Interviewer: What is the target, and where does the binder sit?

Designer: It is the UPF0235 protein H8F25_00490 from Synechococcaceae, or possibly one domain of it. The binder, a helical minibinder of 71 residues, covers a site made of strands, neighbouring loops and a stretch of helix. All structures and binding effects here are computed predictions, not measurements.

Interviewer: The target's sequence is: MTGHRHRSPSRHNATAAEHQEEGAKALAVWIQPRASRDAVVGEREGMVAIRLQAPPVDGAANAALLRFLARRLGCPTTAVQLLRGERSRCKWVAVEGVPAAELKRRLLALGDT

The starting binder is: SFNDLFRNPGFDPFGFIDMLDRLIDRIRREVRAAEEAGDTERAEFLRDLLERVEDFDDRFQFELARFLAAQ

A model of the two together, with the target as the first chain:
């Protein structure tokens, strides 16, 4: 496993702190596959809805999502991480150094460009 | 309620998502195996199960996203 995760200093307190820290960094996105083009559609109850051309197969949609986000945010693809949802339409993403709330604001403000 | 569960310091919602992802992946493999074996009754049962688990997974993650947005 290349994604070797941290071991929190205090497992019980760190569990609550880990949930809060992960929630502060991770943004939930909802994927709509088989679209005519990649676009941010809008927000639905806490999730950013994103439309992708990529088919819903294995890693294709995931790779397309990470490239799309990197392009929209003007950062390297390596700064964008898929934390969870590898095989799910709901995906949790993070961008290095960017809180989830700011990431959400930037994606919604940029619209479909 | 989901909110009560998410407030529980002993509950790890992201770890739970990881478990659901593994469960869904396993069910998908079992569907494929049943289809390849021509076991249509088993394949149908597993597809129905997969749909129910995927629906729960969507709802769980949706509620978690709502909970976190309200913090």
């Amino acid at each position: 496993m290349t994604g070797h995760r941290h071991r929190s200093p205090s497992r019980h307190n760190a569990t609550a702190a880990e949930h809060q820290e992960e929630g502060a960094k991770a943004l939930a996105v909802w994927i709509q596959p088989r679209a005519s083009r990649d676009a941010v559609v809008g927000e639905r109850e806490g999730m950013v809805a994103i439309r992708l051309q990529a088919p819903p197969v294995d890693g294709a949609a995931n790779a397309a999502l990470l490239r799309f986000l990197a392009r929209r945010l003007g950062c390297p693809t390596t700064a964008v991480q898929l934390l969870r949802g590898e095989r799910s339409r709901c995906k949790w993403v993070a961008v290095e150094g960017v809180p989830a709330a700011e990431l959400k604001r930037r994606l919604l403000a940029l619209g479909d460009t | 309620s989901f909110n009560d569960l998410f407030r529980n310091p002993g509950f790890d919602p992201f770890g739970f998502i990881d478990m659901l992802d593994r469960l869904i992946d396993r069910i998908r493999r079992e569907v494929r195996a049943a289809e390849e074996a021509g076991d249509t009754e088993r394949a149908e049962f597993l597809r129905d199960l997969l749909e129910r688990v995927e629906d729960f997974d969507d709802r769980f993650q949706f509620e978690l996203a709502r909970f976190l947005a309200a913090q």

How do they meet?

Designer: On the binder's second helix, F14 lies against target R84 and W92, while D18 and D25 form salt bridges with target R84 and R87. The third helix covers target M47, C90 and W92. Each round is compared with the incumbent, the best design so far.

Interviewer: How does binding shift, if at all, with I to L at binder position 27?

Designer: It is predicted to stay about the same. Neither side chain keeps steady contact with the target from this spot on the second helix. The starting design remains the incumbent.

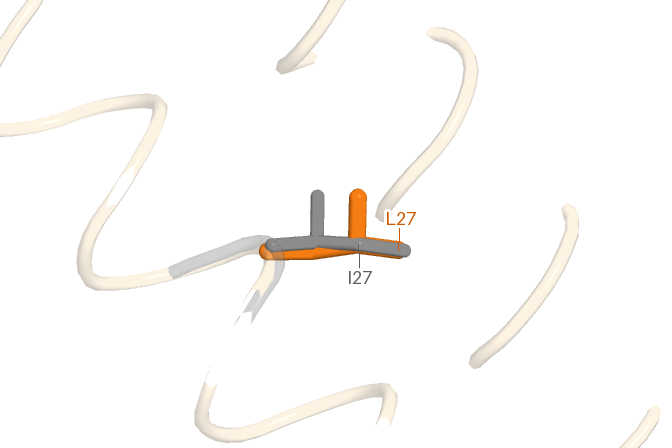
I to L at position 27, with the old binder overlaid on the new pose, the old side chain gray and the new orange; target residues, blue in close-ups, are too distant to appear. Dashes in these pictures mark polar contacts in a single prediction; only those that persist from model to model count as bonds in the text.

Interviewer: What do F to M at position 62 and A to V at position 65 do to binding?

Designer: They greatly strengthen predicted binding, and both carry forward. On the third helix, F62 touches only target M47, whereas flexible M62 also reaches W30 and E45. V65 adds target G46 to alanine's contacts with M47 and W92. Elsewhere, binder D21 gains a hydrogen bond to the backbone of target R87, though some other contacts go. A snugger fit is plausible, but neither substitution can be credited alone.

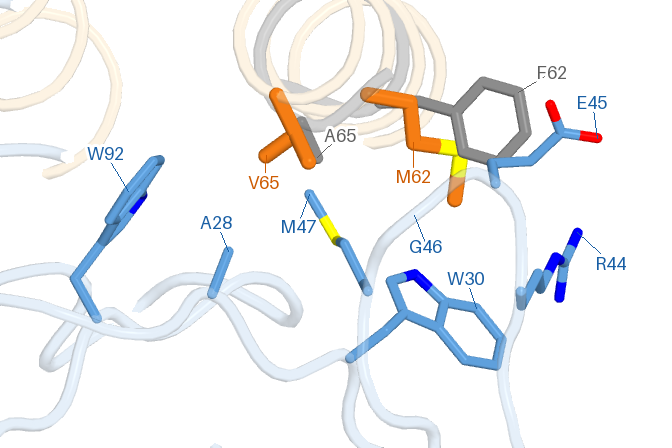
F to M at position 62 and A to V at position 65, near target W30, E45, G46, M47 and W92.

Interviewer: Is binding lost with D to Q at position 21?

Designer: Yes, predicted binding declines sharply. From the second helix, D21 hydrogen bonds to the backbone of target E86 and R87, while glutamine only grazes that loop. A short carboxylate probably suits the loop's backbone amides better than a longer, neutral group.

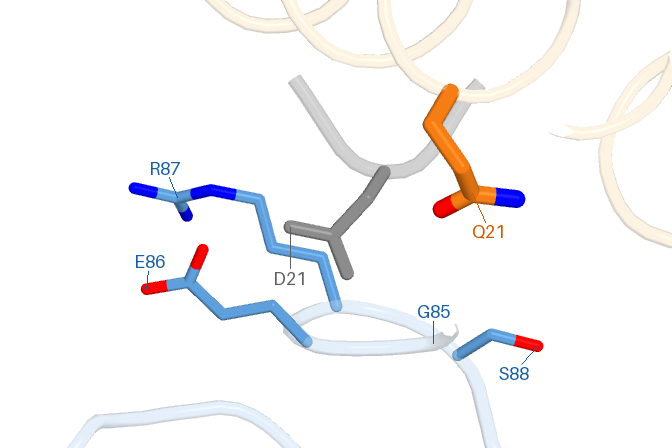
D to Q at position 21, beside target G85, E86, R87 and S88.

Interviewer: What's D to N at position 57 likely to do to binding?

Designer: It is expected to diminish it greatly. D57, on the third helix, hydrogen bonds to target S88, which asparagine hardly reaches. The side chains are similar in size, suggesting that the serine prefers a charged acceptor.

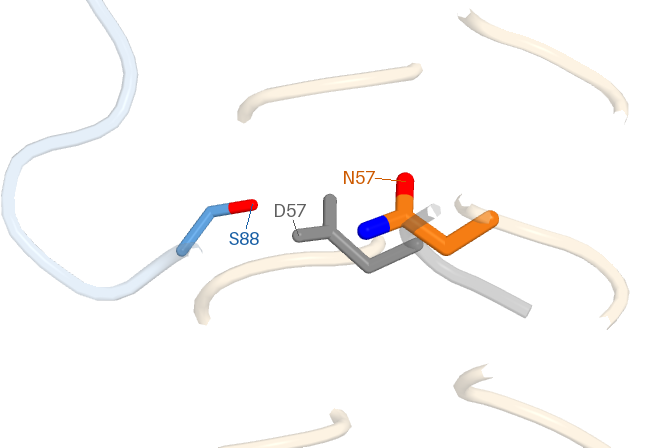
D to N at position 57, beside target S88.

Interviewer: Sort F to Y at position 14: stronger binder, weaker binder or no change?

Designer: A much weaker binder, as modelled. Tyrosine keeps the packing against target H19, E22, R84 and W92 and adds hydrogen bonds to the backbone of H19 and G23, but its own backbone loses the bond to R84. Fitting in the hydroxyl may carry a cost, though the contacts don't explain so large a drop.

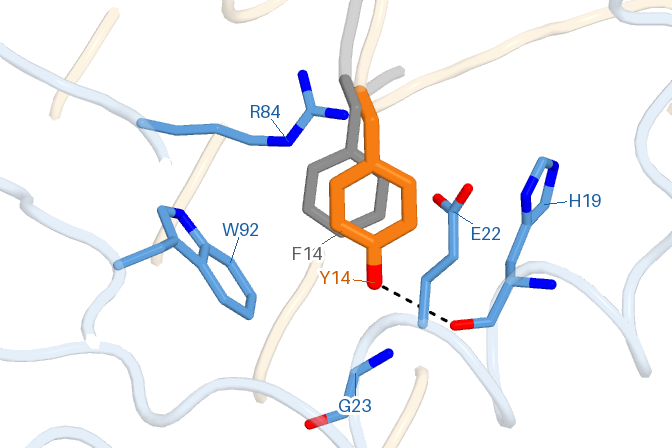
F to Y at position 14, among target H19, E22, G23, R84 and W92.

Interviewer: Is E to Q at position 54 affinity-enhancing, affinity-reducing or affinity-neutral?

Designer: Affinity-enhancing in the prediction, so Q54 joins the incumbent. Either residue bonds to target R89 through its backbone on the third helix, so the contacts leave the benefit of removing this charge unexplained.

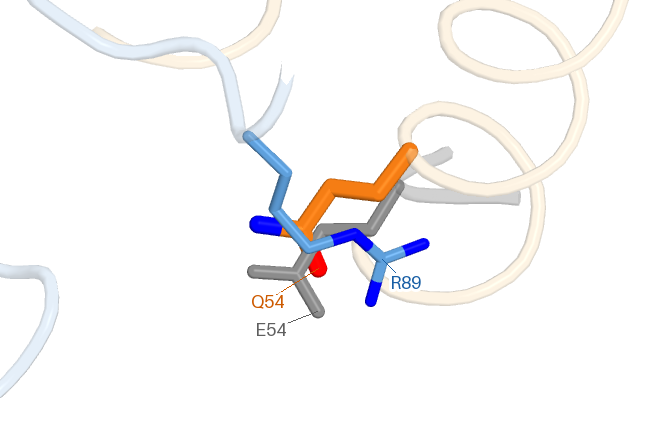
E to Q at position 54, beside target R89.

Interviewer: How does binding shift with R to E at position 28, E to A at position 30 and Q to N at position 61?

Designer: Predicted binding shifts upward, and all three carry forward. Binder position 28 gives up a hydrogen bond to the backbone of target R87, and position 30 has no lasting contact either way. The shorter N61 loses glutamine's bond to target S88 but still touches C90 and bonds to W92. Binder L64 and L68 now settle against that tryptophan, which may help, though this round can't separate the substitutions.

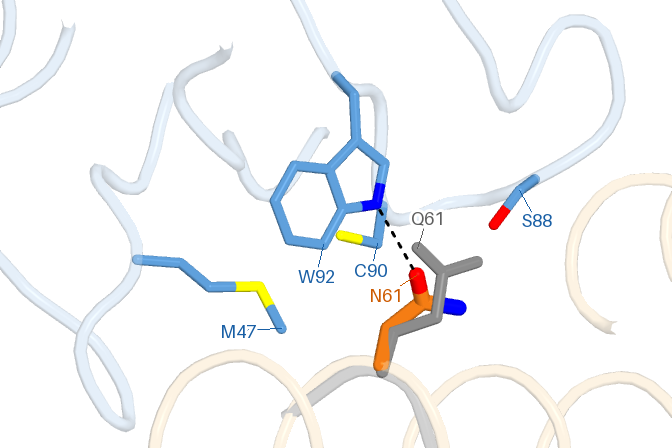
Q to N at position 61, with target M47, S88, C90 and W92.

Interviewer: What does E to P at position 28 do to binding?

Designer: It severely weakens computed binding. E28 only brushes target R87, and proline makes no steady contact. Since little is lost directly, the likelier cause is proline distorting the second helix, as it cannot donate a backbone hydrogen bond.

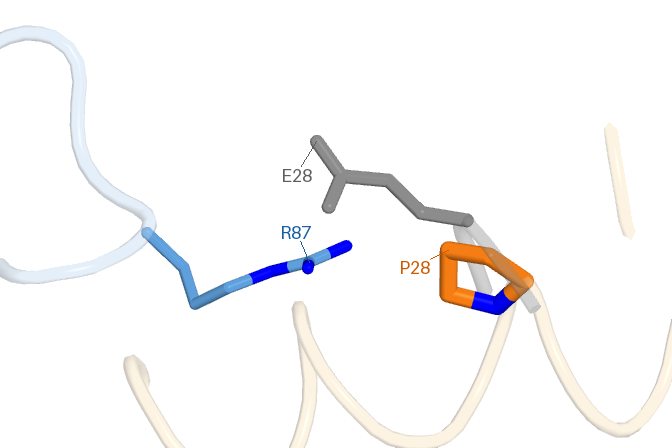
E to P at position 28, near target R87.

Interviewer: Is binding lost with D to E at position 25 and N to R at position 61?

Designer: Yes, modelled binding falls steeply. E25 keeps the salt bridge to target R87. R61 trades the hydrogen bond with target W92 for one with S88, and binder D21 loses its bond to the backbone of target E86. Either longer side chain might disturb the fit against that loop.

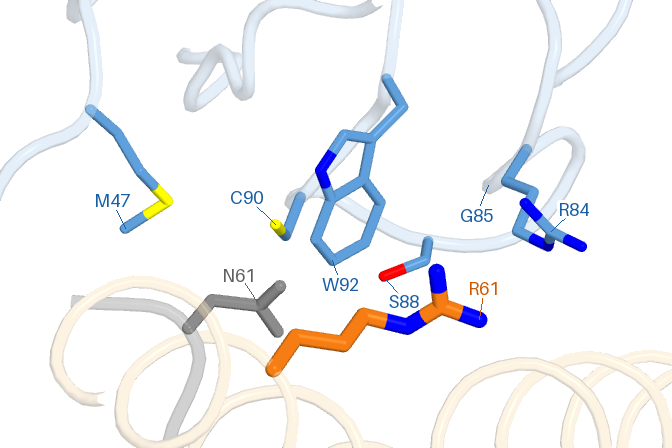
N to R at position 61, with target G85, S88, C90 and W92.

Interviewer: What are F to Y at position 11, F to K at position 14 and I to W at position 24 likely to do?

Designer: They are expected to diminish binding greatly. In a binder loop, Y11 rests on target T15 and H19 but lacks F11's backbone bond to H19. W24, like isoleucine, lies against target R87. K14 keeps none of phenylalanine's contacts, the pose shifts, and binder D18 loses its salt bridge to target R84. Losing the ring at 14 is a plausible cause, but isn't isolated.

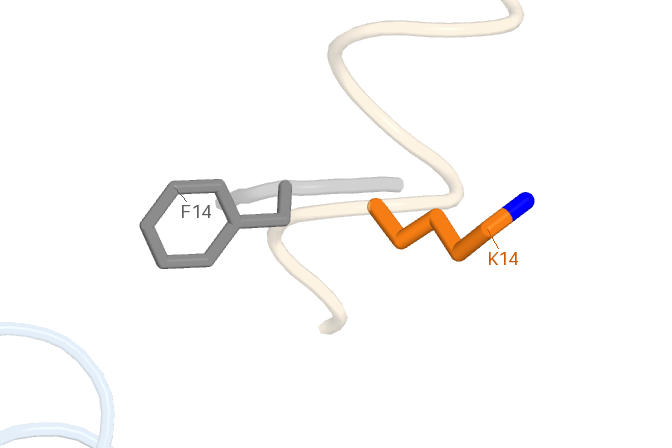
F to K at position 14, with the old binder overlaid on the new pose and no target residue near enough to draw.

Interviewer: Which bin takes P to K at position 13: stronger, weaker or no change?

Designer: Far weaker, by prediction. P13 sits against target H19, whereas lysine merely skims Q20. Early in the second helix, proline may offer both a compact packing surface and useful rigidity.

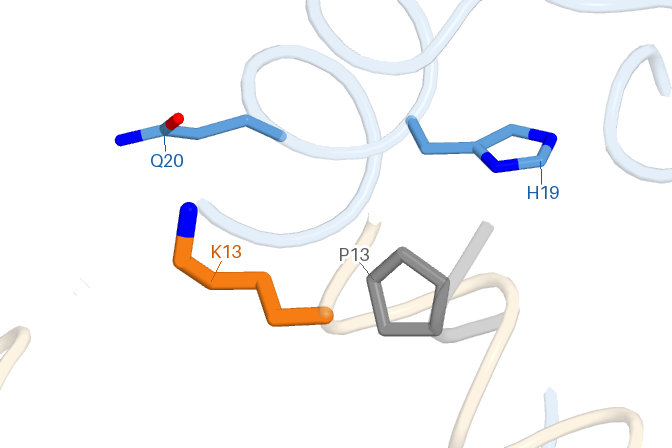
P to K at position 13, beside target H19 and Q20.

Interviewer: How would you categorise the effect of D to S at position 58 on affinity?

Designer: Affinity-reducing, as computed. Both residues touch target W30 from the third helix, but neutral serine cannot keep the salt bridge to target R89, which probably accounts for the decline.

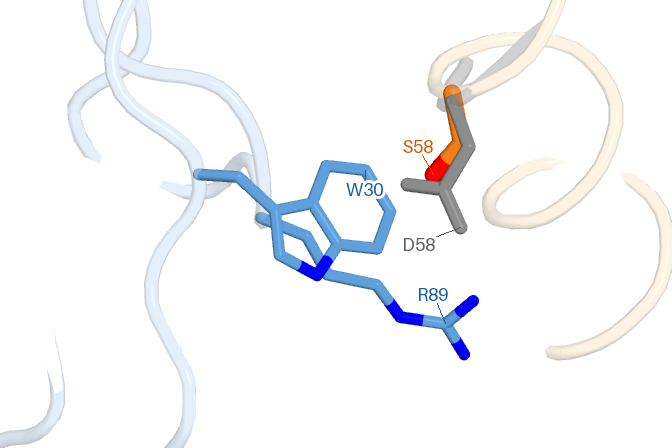
D to S at position 58, with target W30 and R89.

Interviewer: Can you tell me how binding shifts with F to L at position 11, F to E at position 14 and D to N at position 25?

Designer: It shifts far downward in the prediction. L11 loses touch with target H19. E14 forms a salt bridge with target R84 but abandons H19, E22 and W92. N25 holds target R87 by a hydrogen bond in place of a salt bridge. The new charge pair apparently cannot repay the combined losses.

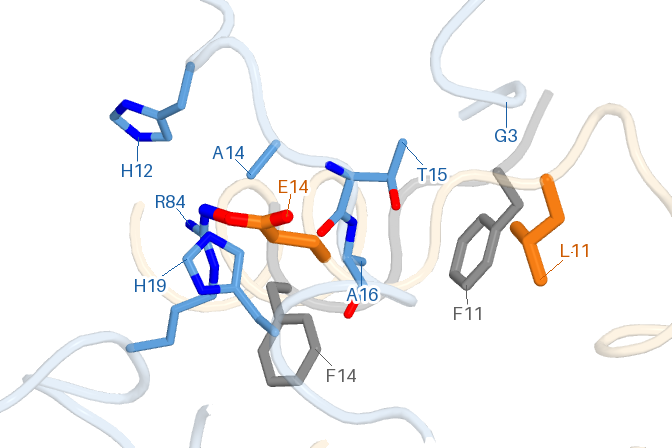
F to L at position 11 and F to E at position 14, near target T15, H19 and R84.

Interviewer: What do F to K at position 6 and D to F at position 21 do to binding?

Designer: They weaken predicted binding drastically. The variant can't be placed reliably, so its contacts are unknown. Phenylalanine could not make D21's side-chain bonds to the target backbone. F6, on the first helix, has no steady target contact but might support the binder's fold.

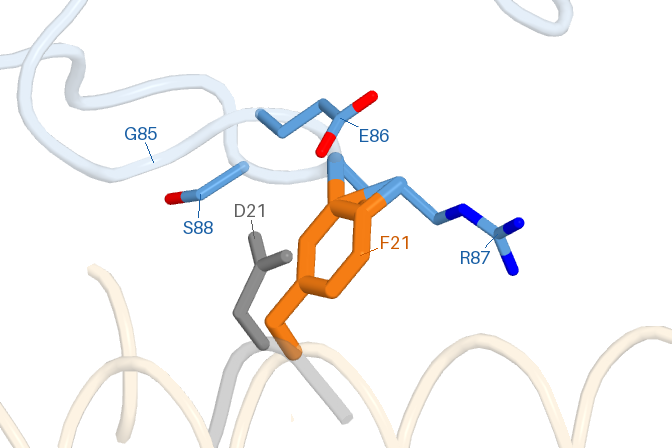
D to F at position 21, with target G85, E86, R87 and S88.

Interviewer: Is binding lost with D to T at position 21 and D to N at position 25?

Designer: Yes, a large decline is predicted. T21 loses aspartate's bonds to the target backbone and scarcely meets R87, while N25 exchanges its salt bridge with that arginine for a hydrogen bond. Polarity without charge seems insufficient here, though the substitutions' shares are unknown.

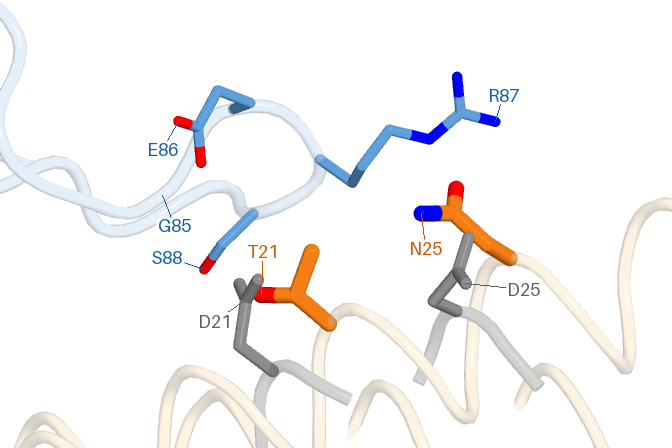
D to T at position 21 and D to N at position 25, along target G85 through S88.

Interviewer: What's the likely effect of I to T at position 24 with D to R at position 58?

Designer: Diminished binding is expected. T24 still touches target R87, and R58 still touches target W30. However, binder positions 58 and 55 both lose their salt bridges to target R89. That echoes the result with serine at 58, although threonine may contribute.

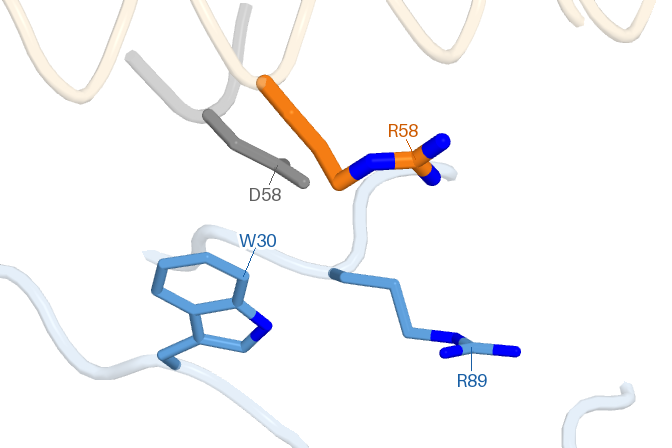
D to R at position 58, with target W30 and R89.

Interviewer: Sort F to H at position 14, A to E at position 30 and N to Q at position 61: stronger, weaker or no change?

Designer: A much weaker predicted binder. Of phenylalanine's target partners, H14 keeps only R84. Binder E30 stays off the interface, and Q61 regains its bond to target S88, while binder L64 and L68 leave target W92. Poorer coverage of that tryptophan may be the combined cost.

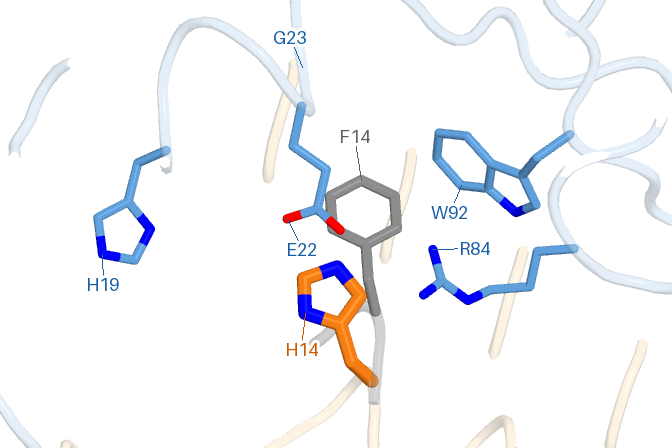
F to H at position 14, among target H19, E22, G23, R84 and W92.

Interviewer: Categorise F to H at position 14, N to Q at position 61 and V to Q at position 65: enhancing, reducing or neutral?

Designer: Strongly affinity-reducing, as modelled. No trustworthy pose emerges, so the new contacts can't be read. F14 and V65 both lie on target W92 in the incumbent, and more polar replacements may suit it poorly.

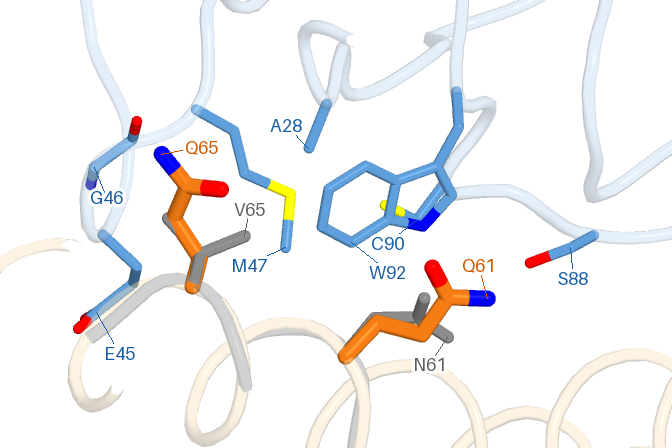
V to Q at position 65 and N to Q at position 61, overlaid on the earlier design's pose near target G46, M47, C90 and W92.

Interviewer: Which design is best overall?

Designer: The one carrying E28, A30, Q54, N61, M62 and V65, which is predicted to bind far better than the start, with a confidently modelled interface. Its sequence is: SFNDLFRNPGFDPFGFIDMLDRLIDRIERAVRAAEEAGDTERAEFLRDLLERVQDFDDRFNMELVRFLAAQ

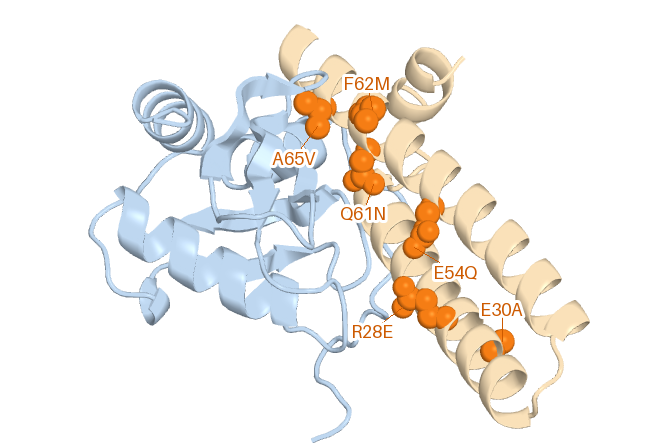
The whole final complex, with the target pale blue, the binder pale orange and side chains that differ from the start as orange spheres.

Interviewer: What does this target want from a binder?

Designer: The predictions favor nonpolar packing beside a set of acidic side chains. For packing, they favor phenylalanine at binder position 14 against target H19, E22, R84 and W92, with proline at 13. Methionine at 62 and valine at 65, supported as a pair, cover target W30, M47 and W92. Asparagine at 61 bonds to that same W92, though its support comes only from combined substitutions.

Along the target loop from G85 to R89, they favor binder aspartates: at 21 for the backbone, 57 for the serine and 58 for R89. Binder D25 pairs with target R87 but is never varied alone. Acid isn't preferred everywhere, since glutamine beats glutamate at 54.

They disfavor removing those aspartates, putting proline at 28 and replacing F14, even with something as similar as tyrosine.